# Side-chain changes in an antibody Fv against alpha-1 syntrophin

The target is mouse alpha-1 syntrophin, residues 77–171: GSLQRRRVTVRKADAGGLGISIKGGRENKMPILISKIFKGLAADQTEALFVGDAILSVNGEDLSSATHDEAVQALKKTGKEVVLEVKYMK

The starting antibody Fv is: VH: EVQLVESGGGLVQPGGSLRLSCAASGFLSEFDFLHWVRQSPGKGLEWVARILLARGKTRYADSVKGRFTISADTSKNTAYLQMNSLRAEDTAIYYCSRSSGSGTRTLAYWGQGTLVTVSS VL: DIQMTQSPILLSASVGDRVTITCRASQDIISLLAWYQQRTNGSPRLLIYSASELQSGVPSRFSGSRSGTDFTLTISSLQPEDEADYYCQQSYRVPYTFGAGTKVEIK

Computed backbone of the complex, before any changes:
């Protein structure tokens, strides 16, 4: 598998989020992981994000030690252009 | 350093077929995109196709859809472009390109190109 | 398809001049715009990605900027080796279209 960080830029829909679900967080001793990518929505349209990707940062904000709630809030406060740094976890 | 070397170009008649190869030095990550881009005097640079190695997902320009197939063999560090039903407007230098560290769809590495001429 | 309109087609300038090339996208592409250089008989070379990020190994006299759907490549002090064709490309939506190119000549 890949150990490389990847930078994926997503255009967020006006009325919706990125089109992902996340799981994990520091309180669960897990990274923030993409658990679902909703077909046809913003994240899916990039074709560069996958279930099992750890979200390491959002627009430069480090999420490597984030709680689940902190990650949700970081993703919600983003504007139209969202830069995710990700790393695929096996 | 990453190097890409295209081969397989040549002269072919309209309606004919040709297979291009792109040999990569170094390891191809399953998260890399490999692209084919062509350049002609009349149309400049034109993106042709790409493949995401992790899932084998492909995308094509409308002008080649149904006629060209991009594929990759990661065990050989090689990508391919199968070109069928060739037309005169397919005449171009064909470049292979690979993303790296700059972003997943940014064409950071380019080969030298291989010339395809479609003529009677 | 997203059309990329590049201007000028031809630019003639002297060594040391500040050179500006523009590229306009036909729709919002956020920051997903790259600039490439191609010298005579050479392959394209990535200069700028994500509208304004300098690729490793590219001289700092090259810079990129964005205002809405208008993108600019700037060479702050033109050098002889900068004589080349320059292309923009959007990577927001397939097909990843290029501008028609700008030829930069040294006078």
């Amino acid at each position: 598998g890949s150990l490389q960080r990847r930078r994926v830029t997503v255009r967020k829909a006006d009325a919706g989020g990125l089109g992902i679900s996340i799981k994990g967080g520091r309180e669960n001793k897990m990274p923030i992981l993409i658990s679902k990518i909703f077909k046809g929505l913003a994240a899916d349209q990039t074709e560069a994000l996958f279930v099992g990707d750890a979200i390491l940062s959002v627009n430069g904000e480090d999420l490597s030690s984030a709680t689940h709630d902190e990650a949700v809030q970081a993703l919600k406060k983003t504007g139209k252009e969202v830069v995710l740094e990700v790393k695929y976890m096996k | 350093e990453v190097q890409l070397v295209e081969s397989g170009g040549g002269l072919v008649q309209p309606g004919g077929s040709l297979r291009l190869s792109c040999a990569a030095s170094g390891f191809l990550s399953e998260f890399d995109f490999l692209h084919w881009v062509r350049q002609s005097p009349g149309k400049g640079l034109e993106w042709v196709a790409r493949i995401l190695l992790a899932r084998g997902k492909t995308r094509y320009a409308d002008s080649v859809k149904g006629r060209f197939t991009i594929s990759a063999d990661t065990s050989k560090n090689t990508a391919y472009l199968q070109m069928n039903s060739l037309r005169a407007e397919d005449t171009a230098i064909y470049y292979c390109s690979r993303s790296s560290g700059s972003g997943t769809r940014t064409l950071a590495y380019w080969g030298q190109g291989t010339l395809v001429t479609v003529s009677s | 398809d997203i059309q990329m309109t590049q201007s000028p087609i031809l630019l003639s300038a002297s060594v040391g001049d500040r050179v500006t090339i523009t590229c306009r996208a036909s729709q919002d592409i956020i920051s997903l715009l790259a600039w490439y250089q191609q010298r005579t008989n050479g392959s394209p070379r990535l200069l700028i990605y994500s509208a304004s990020e300098l690729q490793s190994g590219v001289p700092s006299r090259f810079s990129g900027s964005r205002s809405g759907t208008d993108f600019t490549l700037t060479i702050s002090s033109l050098q002889p080796e900068d004589e080349a064709d320059y292309y923009c490309q959007q990577s927001y939506r397939v097909p990843y279209t290029f501008g028609a190119g700008t030829k930069v000549e040294i006078k």

Numbering is sequential along each chain shown and follows no antibody scheme. All structures and shifts in binding here are computed, and none has been checked by experiment.

The site has a strand running from target R6 to R11, with target K80 and E81 near one end, and a patch formed by target E47, F50 and Y88. In the starting model, heavy F31, L52 and R55 gather around target F50, while heavy R50 and R59 form salt bridges with target E47. Light D28, I30 and Y92 meet target R11, and light S31 and R66 hold target E81.

## Mutant 1: heavy R105Q

Heavy R105Q is favored by the calculation and becomes the running best. The arginine only grazes target T9 and T46, whereas glutamine rests against target V8 and T9 and hydrogen-bonds to the T9 backbone. Nearby in CDR-H3, heavy G101 and T104 gain hydrogen bonds to the backbone of target R7. A shorter, neutral side chain may let the loop settle along this arginine-rich strand.

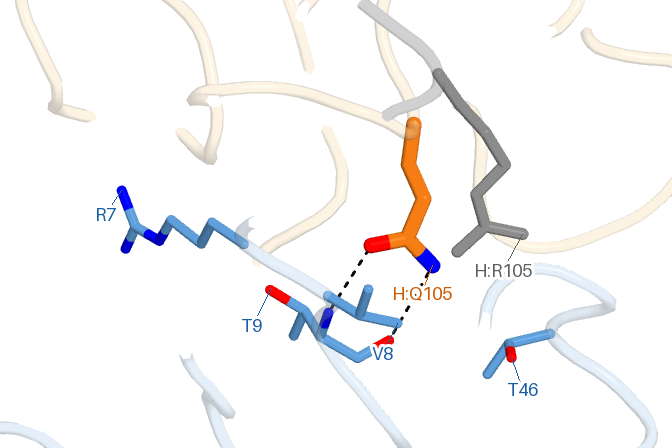
Heavy R105Q beside target V8, T9 and T46, with the old side chain gray, the new one orange and target residues blue. Throughout, dashed lines are the polar contacts of just the one model drawn; the description keeps to bonds found in a majority of the models.

## Mutant 2: heavy K57S and T104K, light I30V and S50M

The calculation strongly disfavors heavy K57S and T104K with light I30V and S50M. In the running best, heavy K57 pairs with target E47, heavy T104 lies against target R6, light I30 contacts target R11 and E81, and light S50 skims target R7. The mutant cannot be placed reliably, so its contacts are unknown. Losing a salt bridge and adding lysine near arginines could both hurt.

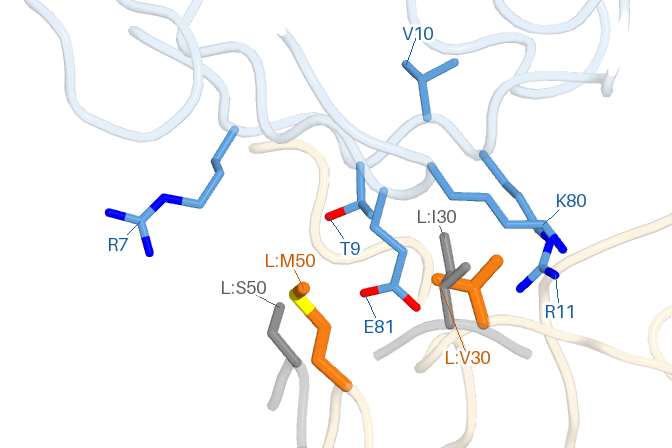
Light I30V and S50M with target R7, R11 and E81.

## Mutant 3: light I30V

On its own, light I30V is also strongly disfavored, again without a dependable model of the complex. Valine is just one carbon smaller, which suggests that this CDR-L1 position needs enough reach to cover the aliphatic parts of target R11 and E81. This change could be enough to account for the previous result, though that does not clear its companions.

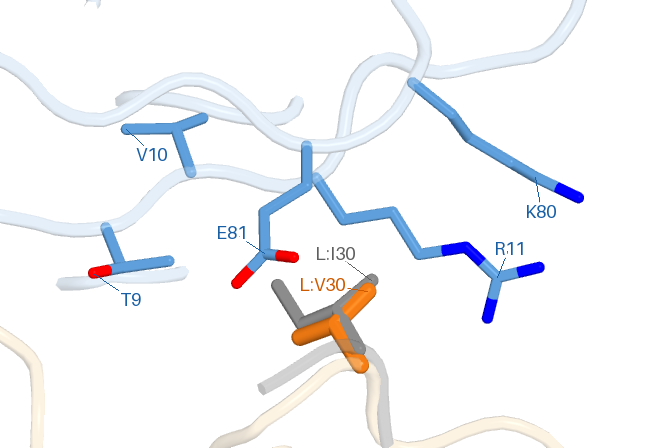
Light I30V near target T9, R11, K80 and E81.

## Mutant 4: light S31A, E53D and Y92F

Combining light S31A, E53D and Y92F is disfavored by the calculation. Light S31 hydrogen-bonds to target E81 through both side chain and backbone, while alanine makes only faint contact. Light D53 keeps the salt bridge to target R7 but loses the glutamate's packing, and light F92 still lies against target R11. The lost hydrogen bonds are a plausible cost, although some heavy-chain packing also disappears.

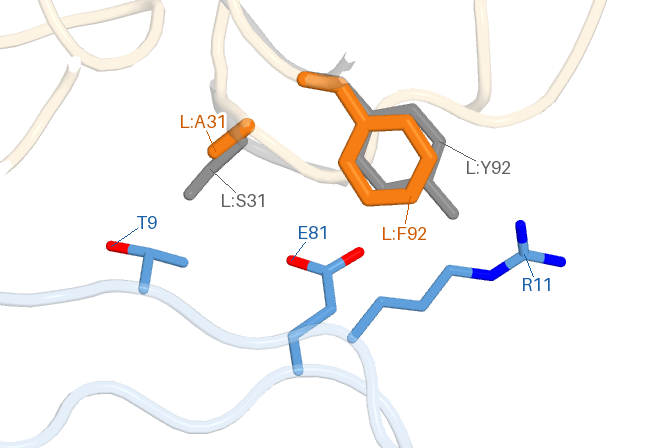
Light S31A and Y92F with target T9, R11 and E81.

## Mutant 5: heavy T104Y, light D28Q and Y92W

Heavy T104Y with light D28Q and Y92W is disfavored by a wide margin, and no trustworthy binding arrangement emerges. Neutralizing light D28 removes the charge that pairs with target R11 and K80. The bulkier residues may also crowd target R6 and R11, where heavy T104 and light Y92 sit, but these effects cannot be separated.

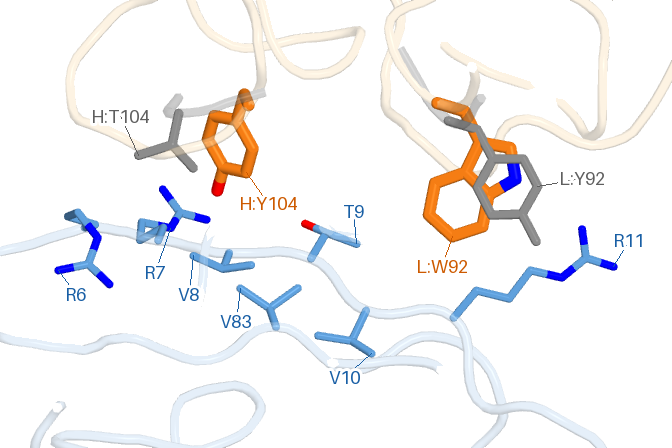
Heavy T104Y and light Y92W along the target strand from R6 to R11.

## Mutant 6: heavy G103S

The calculation favors heavy G103S, which joins heavy R105Q in the running best. Neither glycine nor serine touches the target consistently, so contacts do not explain the gain. Serine allows fewer backbone conformations and might steady CDR-H3.

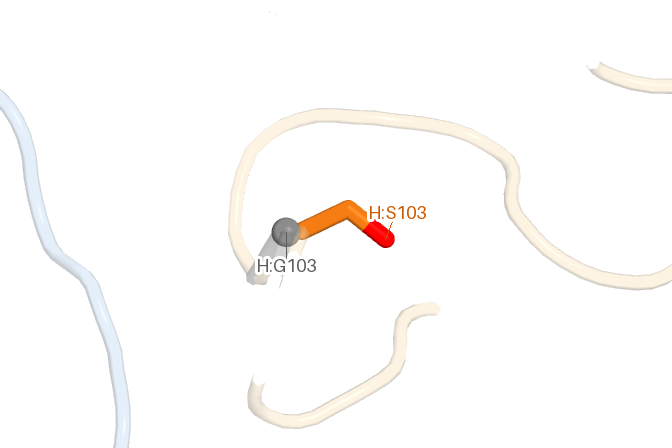
Heavy G103S, with no target residue close enough to be drawn.

## Mutant 7: heavy L52Q, A54R and G101L, light Y92E

Together, heavy L52Q, A54R and G101L and light Y92E are favored, and all are carried forward. In CDR-H2, heavy R54 reaches target F50 and Y88 and hydrogen-bonds to the latter, where alanine has no lasting contact. Heavy L101 keeps the backbone hydrogen bond to target R7 and adds packing against target Q4 and R6.

Heavy Q52 and light E92 retain the old contacts with target F50 and R11, respectively. The added surface at heavy 54 and 101 may drive the gain, which comes even though light R93 now sits near the like-charged target R11.

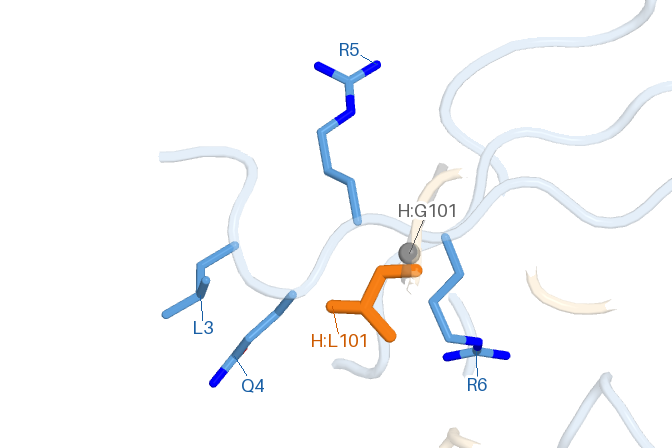
Heavy G101L next to target Q4, R5 and R6.

## Mutant 8: heavy R55E

Heavy R55E leaves the calculation about even, so the running best keeps arginine. Either side chain lies against target F50, and heavy Q52 picks up a hydrogen bond to the backbone of target E47. The sign of the charge seems to matter little here, perhaps because the contact uses the side chain's carbon stem.

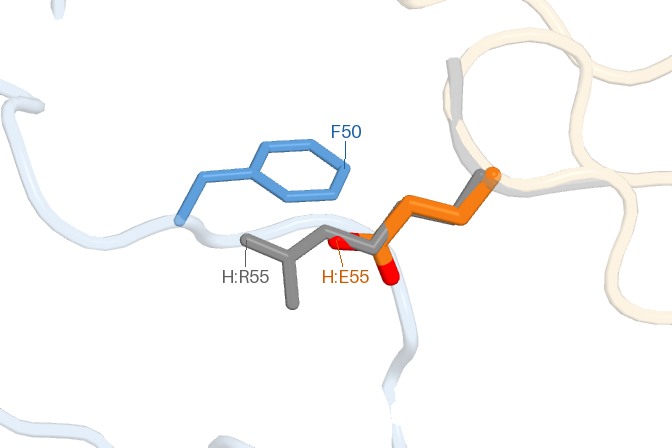
Heavy R55E beside target F50.

## Mutant 9: heavy R59Y and Q105L, light S50A

Heavy R59Y and Q105L plus light S50A are heavily disfavored by the calculation. Tyrosine trades the salt bridge with target E47 for a hydrogen bond and packing. Leucine has no amide to offer the target T9 backbone and merely brushes target T46. Light A50 loses a marginal contact with target R7. The altered polar contacts of the heavy chain are likely contributors, but neither is tested alone.

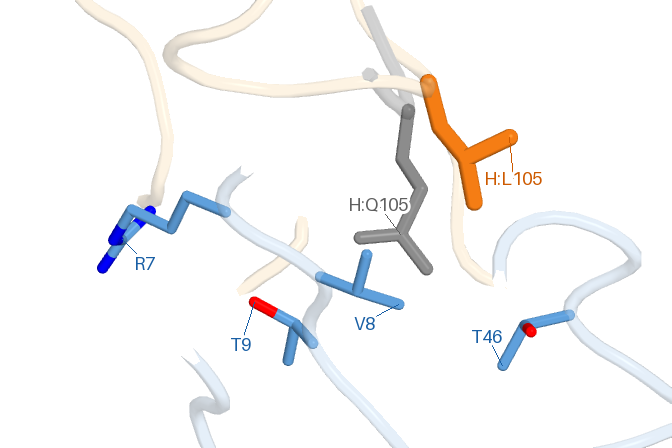
Heavy Q105L with target V8, T9 and T46.

## Mutant 10: heavy R54I and Q105N, light I30L

With heavy R54I and Q105N and light I30L, predicted binding is essentially unchanged, and the running best stays. Heavy I54 keeps target F50 but loses Y88, and the shorter heavy N105 makes no stable contact. The contacts do not explain why these losses cost so little, and they caution against treating heavy Q105 as indispensable. Light L30 still reaches target R11, K80 and E81, consistent with a need for more bulk than valine provides.

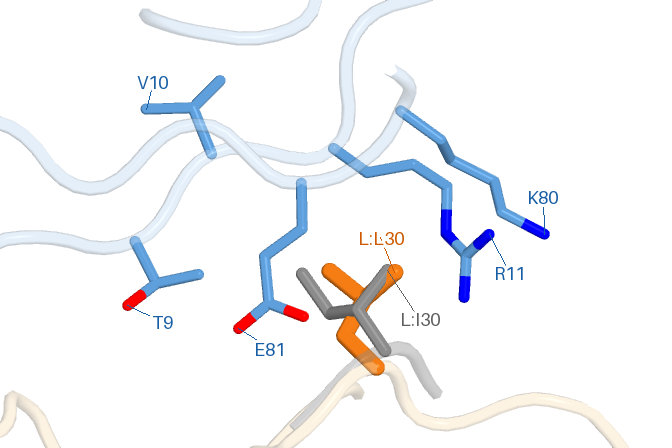
Light I30L near target R11, K80 and E81.

## Mutant 11: heavy R50S, R54G and R55K

The calculation disfavors heavy R50S, R54G and R55K as a set. Serine gives up the salt bridge to target E47, and glycine abandons target F50 and Y88. Heavy K55 stays against target F50 and adds hydrogen bonds to the backbone of target E47 and L49, apparently too little to offset what CDR-H2 loses.

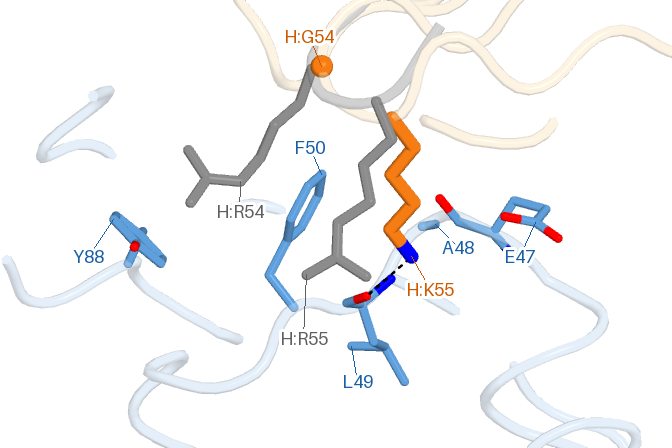
Heavy R55K and R54G with target E47, L49, F50 and Y88.

## Mutant 12: heavy L101V and T104V, light E92Q

Heavy L101V and T104V with light E92Q are favored by the calculation and enter the running best. Heavy V101 lets go of target Q4 but keeps R6 and the backbone bond to R7. At heavy 104, a methyl replaces the hydroxyl; the residue now touches target V8 as well as R6 and pairs backbone to backbone with target R7. Valine's preference for extended strands may suit this pairing. Light Q92 remains against target R11, where light D28 gains packing, so the light chain may contribute too.

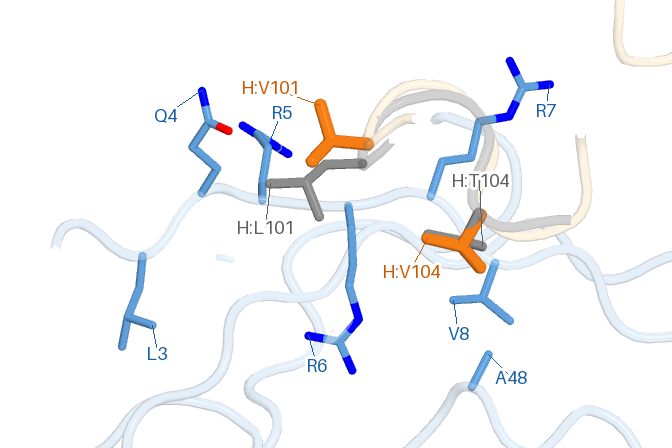
Heavy L101V and T104V alongside target Q4, R6, R7 and V8.

## Mutant 13: heavy R55W and V101W, light Y49W

Introducing heavy R55W and V101W with light Y49W is disfavored. Heavy W55 keeps target F50, and light W49, in the framework, makes fuller contact with target R7 than tyrosine does. However, heavy W101 retains only its backbone bond and loses target R6, while heavy R54 comes away from target F50 and Y88. The large rings may displace useful contacts.

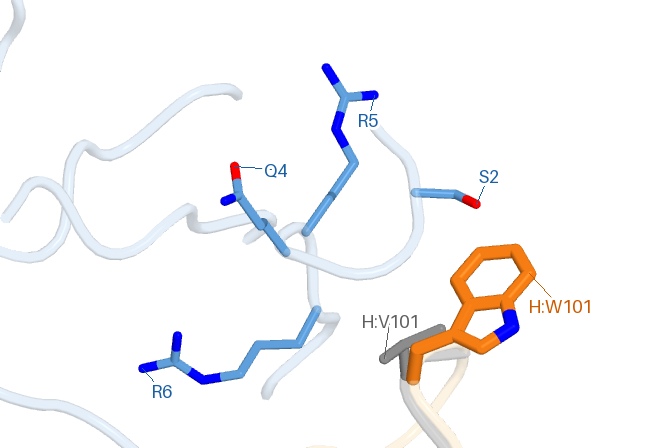
Heavy V101W near target Q4, R5 and R6.

## Mutant 14: heavy R55D, V101G and S102K

Heavy R55D, V101G and S102K are neither favored nor disfavored, and are not kept. Aspartate hardly reaches target F50, glycine loses target R6, and lysine, like serine, only skims target R7. The backbone bond from heavy 101 to target R7 survives, and heavy R59 gains packing against target E47, which may compensate.

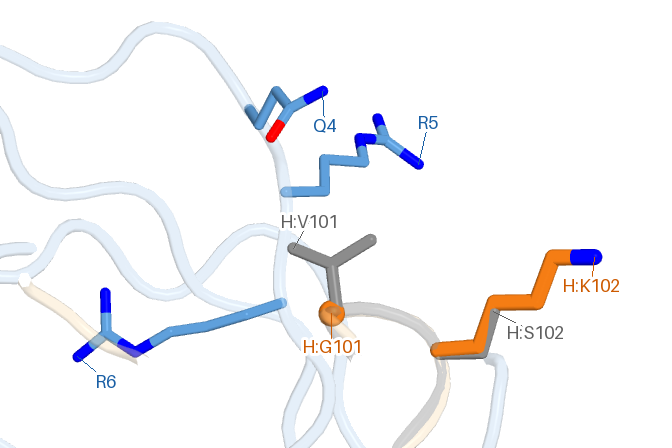
Heavy V101G and S102K with target Q4, R5 and R6.

## Mutant 15: heavy F31W, light S31D, S50T and E53D

The calculation sharply disfavors heavy F31W with light S31D, S50T and E53D, and yields no reliable complex. Heavy F31 in CDR-H1 nestles among target R6, F50 and Y88, where tryptophan may not fit. Light S31D replaces a hydrogen-bond partner of target E81 with a potentially repulsive acid. Light S50 and E53 have little or no contact in the running best, making them less obvious suspects.

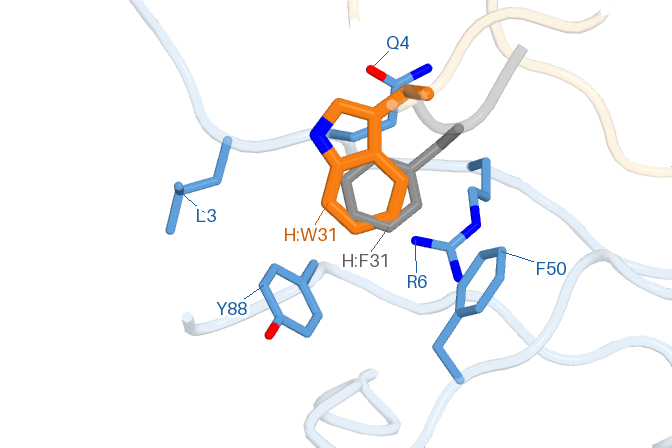
Heavy F31W among target R6, F50 and Y88.

## Mutant 16: light S91G

Light S91G makes no appreciable difference to the calculation, so serine stays. Neither residue at this CDR-L3 position holds a contact with the target, which fits the neutral result.

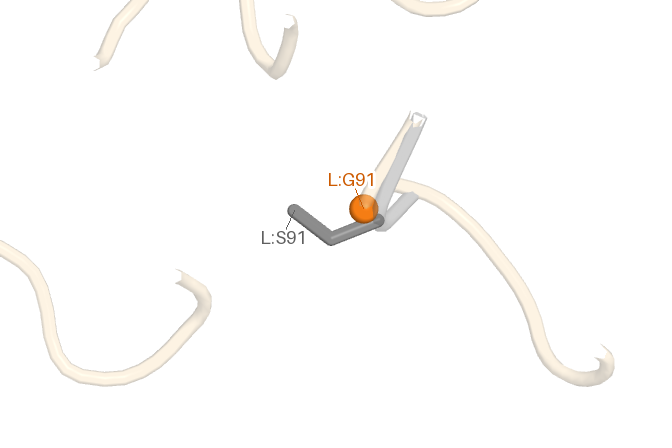
Light S91G, with no target residue near enough to appear.

## The overall best design

Mutant 12 is the overall best, strongly favored over the start and with a confidently predicted interface. It carries heavy L52Q, A54R, G101V, G103S, T104V and R105Q, plus light Y92Q.

Its sequence is: VH: EVQLVESGGGLVQPGGSLRLSCAASGFLSEFDFLHWVRQSPGKGLEWVARIQLRRGKTRYADSVKGRFTISADTSKNTAYLQMNSLRAEDTAIYYCSRSSVSSVQTLAYWGQGTLVTVSS VL: DIQMTQSPILLSASVGDRVTITCRASQDIISLLAWYQQRTNGSPRLLIYSASELQSGVPSRFSGSRSGTDFTLTISSLQPEDEADYYCQQSQRVPYTFGAGTKVEIK

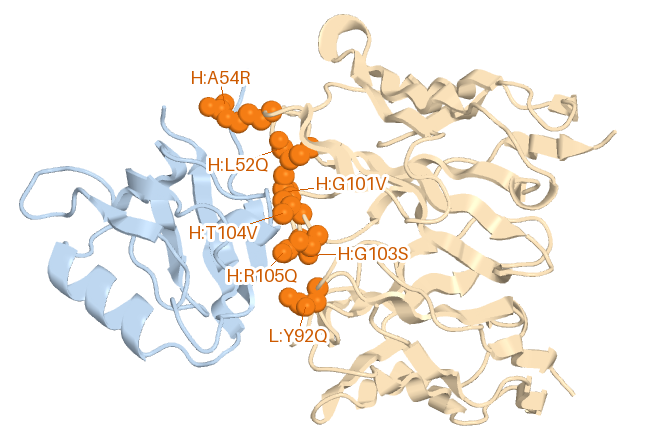
The whole final complex, with the target pale blue, the binder pale orange and side chains that differ from the start as orange spheres.

## What this target wants from a binder

The predictions favor a CDR-H3 that hydrogen-bonds to the backbone of target R7 and T9. Valines suit heavy 101 and 104, while heavy Q105 and the noncontacting S103 are the only gains shown in isolation.

Around target F50 and Y88, the favored models use phenylalanine at heavy 31 and a substantial side chain such as arginine at heavy 54, while heavy 55 accepts either charge. They keep heavy R50 and R59 paired with target E47. At target R11 and E81, they retain an acid at light 28, isoleucine or possibly leucine at light 30, serine at light 31 and arginine at light 66. Light 92 is more permissive.

The clearest change to avoid is shortening light I30 to valine. With less certainty, because the changes come in groups, the predictions also disfavor removing the salt bridges to target E47 or R11, replacing light S31, and putting larger aromatic rings at heavy 31, 101 or 104.